Mutating a nanobody against a GntR-type helix-turn-helix protein

The target is an HTH gntR-type domain-containing protein from Microbacteriaceae, and the sequence used may be just one domain of it. The binding site spans helices and loops, with acidic and hydrophobic side chains lying close together.

Target sequence: MPVPITEAVSPRRLIRDEVFERLLDAIVGGDLTPGEQLYDAEIEKWAGVSRTPVREALNQLAAMGLVEILPQKRTRVTPINPARLRGLIETTGTLLSGVARDATPFLTDADKQKLRDFQERISGGTDRLDRDRALTESFINVFVRRLDNKTIARLANRHLPEVRRALIVAPTSEAFEKAQPFVGPIVDAAMAGDGKAVAQGVAGYWNEGLITVVEEFEALERNS

The binder is a nanobody of 119 residues, with binding loops called CDR1, CDR2 and CDR3.

Starting sequence: QVKLEESGGGLVQAGRSLRLSCAASEHLSENFTVGWFRQAPGKERESVAVIKLFFGRTSYADSVKGRFTISRDNAKKTLYLQMNSLKPEDTAVYYCAARRSGYRQWDSWGQGTQVTVSS

Numbering runs sequentially along each chain, not by an antibody scheme. Every statement about binding here traces back to a computed assessment of a modelled interface, so neither structures nor outcomes are measured. Each variant is made from the running best, initially the starting design, and compared with it.

The first variant changes lysine 52 to tyrosine in CDR2, and it scores below the starting design. Lys52 hydrogen-bonds to the backbone of target Asp31 and lies against target Glu36, forming a salt bridge with it. The variant cannot be placed reliably on the target, so its contacts are unknown, but an uncharged ring cannot replace that salt bridge. Lys52 stays.

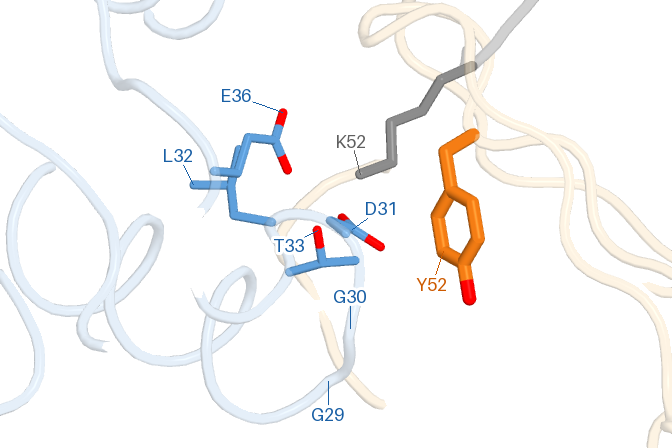
Lysine 52 to tyrosine near target Asp31 and Glu36, with the old side chain gray, the new one orange and target residues blue. The close-ups each come from a single predicted structure, whose polar contacts are dashed; the description keeps to bonds found in a majority of the models.

Changing serine 101 to tyrosine in CDR3 is expected to hurt badly. Ser101 rests against target Asp31, and with tyrosine no trustworthy arrangement of the complex emerges. A large ring may simply not fit so close to the target loop.

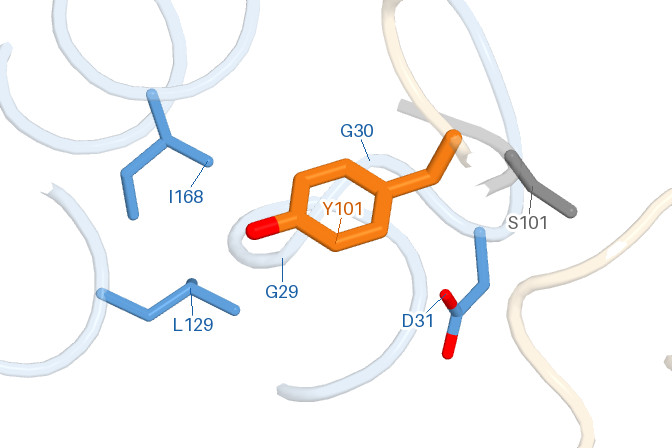
Serine 101 to tyrosine, with target Gly30, Asp31, Leu129 and Ile168.

With arginine 57 to glycine in CDR2, the design scores far below the running best. Arg57 forms salt bridges with target Glu36 and Glu42 and a hydrogen bond to the backbone of target Gln37. The variant's position is uncertain, but glycine has no side chain to serve this acidic patch, and it may also loosen the loop.

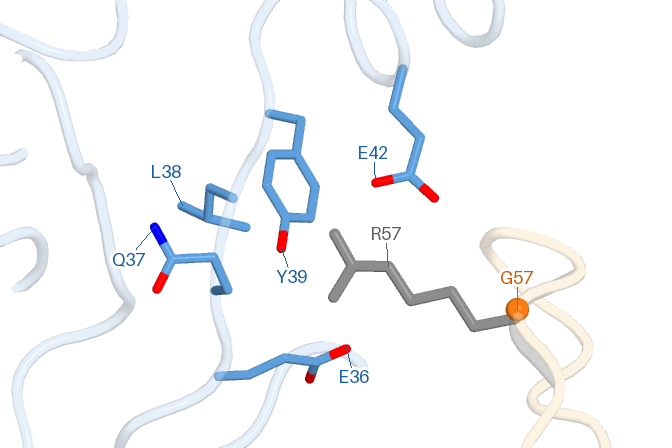
Arginine 57 to glycine, overlaid on the earlier design's pose, with target Glu36, Gln37 and Glu42.

Mutating phenylalanine 54 to histidine in CDR2 gives a variant that underperforms severely in silico. Phe54 nestles among target Ala26, Asp31, Leu32 and Trp46, a largely hydrophobic surface. Histidine yields no dependable model of the complex, perhaps because its polar ring is costly to bury there.

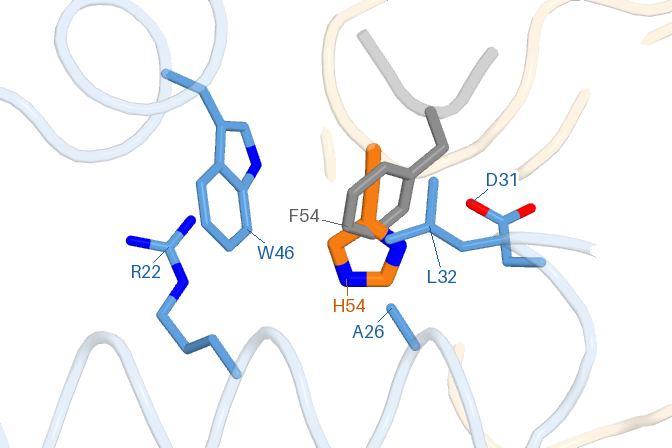
Phenylalanine 54 to histidine, with target Ala26, Asp31, Leu32 and Trp46.

In CDR1, asparagine 31 to arginine outperforms the starting design in silico. Asn31 touches target Asp31, and arginine keeps that contact while adding a salt bridge. Pairing opposite charges plausibly supplies the gain, although binder Arg57 loses its close packing with target Glu36. This variant becomes the running best.

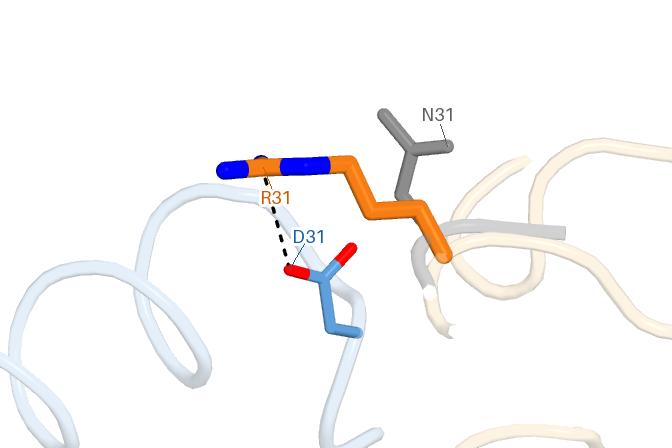
Asparagine 31 to arginine, beside target Asp31.

Next, arginine 57 to threonine scores far below the running best. Threonine touches and hydrogen-bonds to target Glu42, but gives up arginine's salt bridges and its contacts with target Gln37 and Tyr39. The nanobody shifts, and its Lys52 leaves target Asp31 and Glu36 for Glu42. Binder Glu30 loses a hydrogen bond to target Trp46 and ends up near the like charge of target Asp31. Together with the glycine result, this suggests that arginine's reach and charge hold the interface in register.

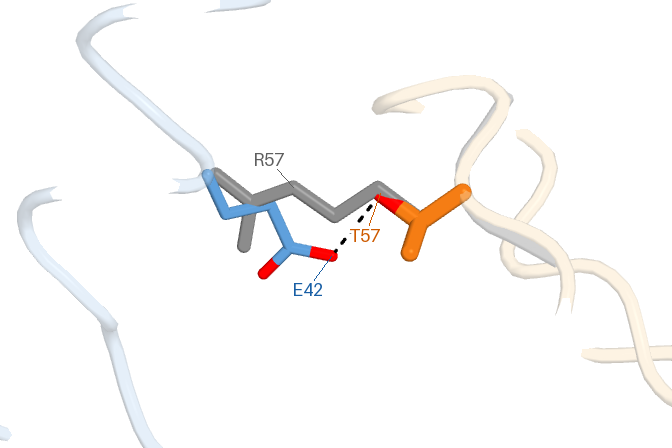
Arginine 57 to threonine beside target Glu42, with the old binder overlaid on the new pose.

The CDR3 mutation arginine 104 to valine is expected to hurt. Arg104 lies against target Pro171 and Leu220, whereas valine makes no lasting contact, probably because it is too short. Binder Arg31 also loses its packing against target Asp31. Arg104 is retained.

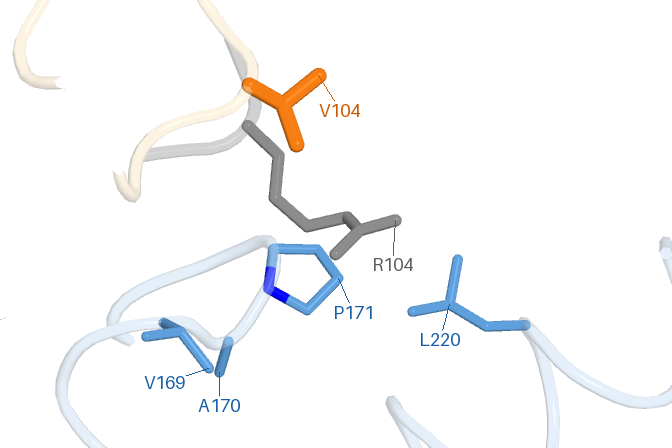
Arginine 104 to valine, with target Val169, Pro171 and Leu220.

Back in CDR2, phenylalanine 55 to methionine underperforms in silico. Phe55 contacts target Leu32, Glu42 and Trp46, and methionine trades Leu32 for Ile43. Elsewhere, binder Arg57 gains packing and binder Tyr103 hydrogen-bonds to the backbone of target Leu129, while binder Arg31 loses packing. A flexible chain may cover this surface less well than a flat ring.

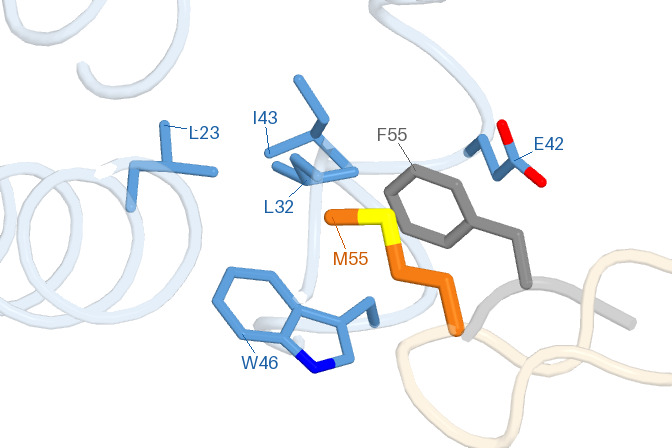
Phenylalanine 55 to methionine, with target Leu32, Glu42, Ile43 and Trp46.

Changing phenylalanine 55 to leucine also scores below the running best. Leucine keeps target Glu42 and Trp46 but loses Leu32, and added contacts from binder Arg57 and Tyr103 do not compensate. Both replacements are hydrophobic and both miss target Leu32, which suggests that the ring's size and shape matter.

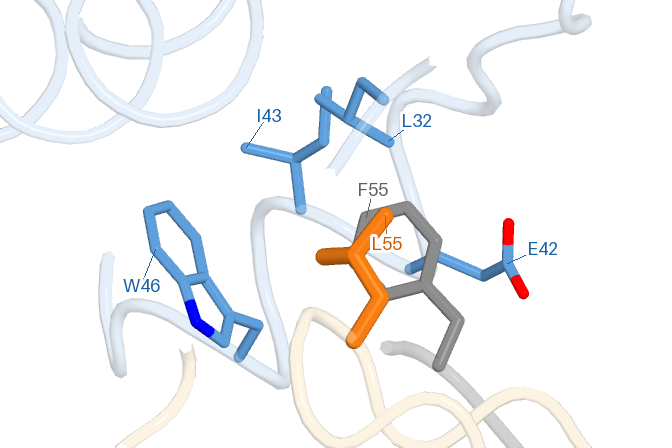
Phenylalanine 55 to leucine, with target Leu32, Glu42 and Trp46.

The variant carrying serine 101 to glutamine underperforms by a wide margin in silico. In the running best, Ser101 only grazes target Gly30, Asp31 and Thr33, and with glutamine the binding geometry is unresolved. Since tyrosine also fares badly, limited room is a reasonable inference. A residue can matter even when its contacts are light.

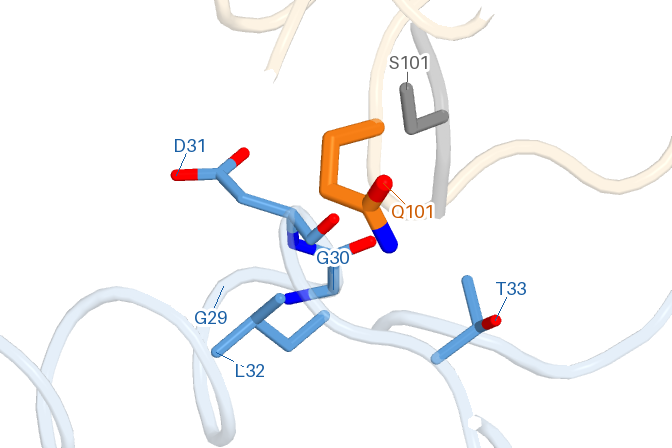
Serine 101 to glutamine, overlaid on the earlier design's pose, with target Gly30, Asp31 and Thr33.

With phenylalanine 54 to leucine, the design scores about level with the running best. Leucine loses target Ala26 but keeps Asp31, Leu32 and Trp46, while binder Arg57 and Tyr103 gain contacts. Unlike its neighbour, this position seems content with a hydrophobic side chain that is not aromatic. The mutation is not carried forward.

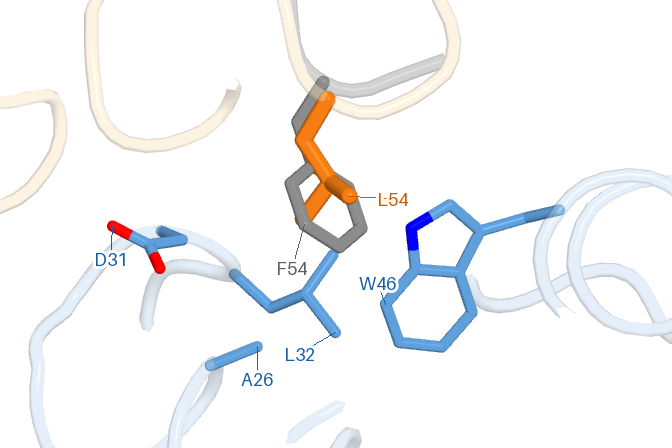
Phenylalanine 54 to leucine, with target Ala26, Asp31, Leu32 and Trp46.

Mutating glutamine 105 to asparagine in CDR3 is expected to make little difference. Neither side chain touches the target consistently, so shortening the amide presumably leaves the interface alone. Gln105 stays.

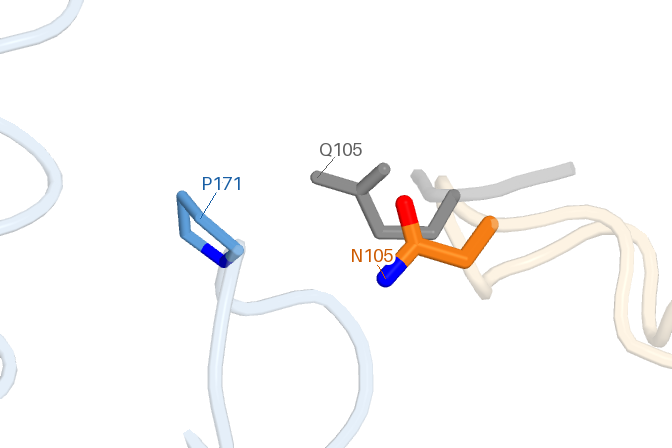
Glutamine 105 to asparagine, with target Pro171.

Also in CDR3, glycine 102 to alanine scores above the running best and is carried forward. The backbone hydrogen bond to target Gly30 survives, and alanine adds packing against that residue, so its methyl group probably fills a small gap. Binder Tyr103 gains a hydrogen bond to the backbone of target Leu129 as well, but that bond also appears in variants that bring no improvement.

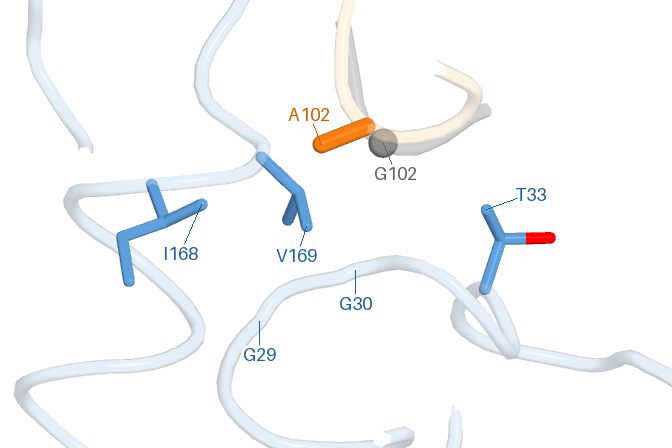
Glycine 102 to alanine, with target Gly30, Thr33, Ile168 and Val169.

Changing phenylalanine 54 to isoleucine is expected to help, and the variant becomes the running best. Like leucine, isoleucine keeps target Asp31, Leu32 and Trp46 and loses Ala26. Binder Glu30 now settles against target Trp46, perhaps accommodated by the differently branched side chain. The contacts of position 54 alone do not explain why isoleucine helps where leucine is neutral, and the two are tested in different backgrounds.

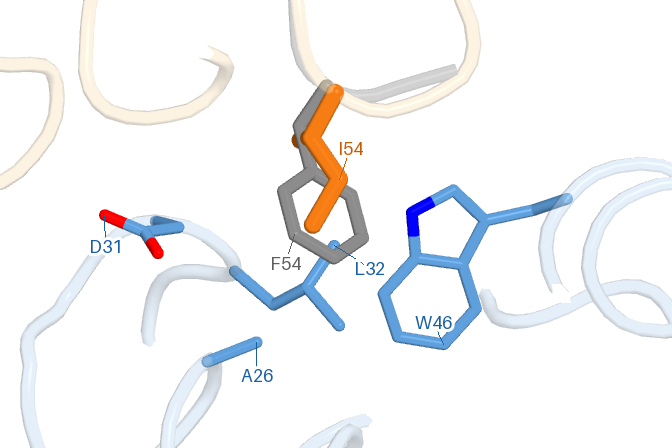
Phenylalanine 54 to isoleucine, with target Ala26, Asp31, Leu32 and Trp46.

The mutation lysine 52 to asparagine scores far below the running best. Lys52 still engages the backbone of target Asp31 and the charge of target Glu36, while the variant has no reliable placement. With both a large and a small neutral replacement underperforming, a positive charge on a long side chain looks important.

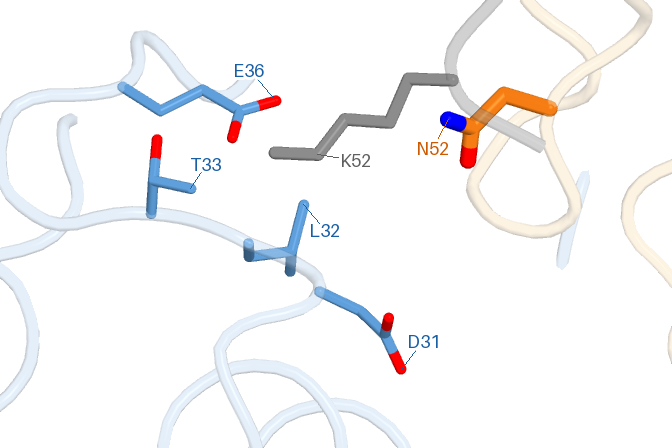
Lysine 52 to asparagine, with target Asp31, Leu32, Thr33 and Glu36.

In CDR1, arginine 31 to serine roughly matches the running best in silico. By this stage Arg31 touches target Asp31 without the earlier salt bridge, and serine offers a hydrogen bond instead. Positive charge therefore seems to be only one way to satisfy this aspartate. Arg31 is kept.

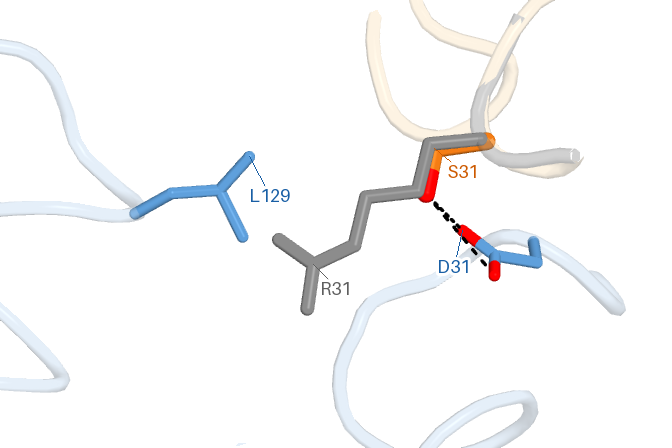
Arginine 31 to serine, with target Asp31 and Leu129.

The best design overall combines asparagine 31 to arginine, glycine 102 to alanine and phenylalanine 54 to isoleucine. It scores far above the starting design, and its interface is predicted with confidence.

Final sequence: QVKLEESGGGLVQAGRSLRLSCAASEHLSERFTVGWFRQAPGKERESVAVIKLIFGRTSYADSVKGRFTISRDNAKKTLYLQMNSLKPEDTAVYYCAARRSAYRQWDSWGQGTQVTVSS

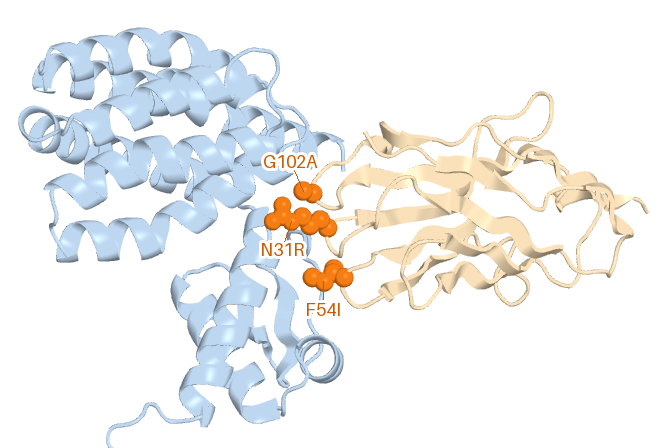
The whole final complex, with the target pale blue, the binder pale orange and side chains that differ from the start as orange spheres.

Against this target, the predictions favor a CDR2 that combines positive charge with hydrophobic packing. Binder Lys52 and Arg57 reach the acidic patch of target Glu36 and Glu42 and hydrogen-bond to nearby backbone. Between them, binder positions 54 and 55 cover target Leu32 and Trp46. Of the residues tried, isoleucine is preferred at 54 and phenylalanine at 55.

In the other binder loops, the predictions favor small residues against the target's Gly30 and Asp31, namely serine at 101 and alanine at 102. They also favor the long Arg104 reaching target Pro171, and either arginine or serine at 31 to engage target Asp31. The changes they disfavor are neutral replacements at 52 or 57, a polar ring at 54, loss of the aromatic ring at 55, added bulk at 101 and a short side chain such as valine at 104.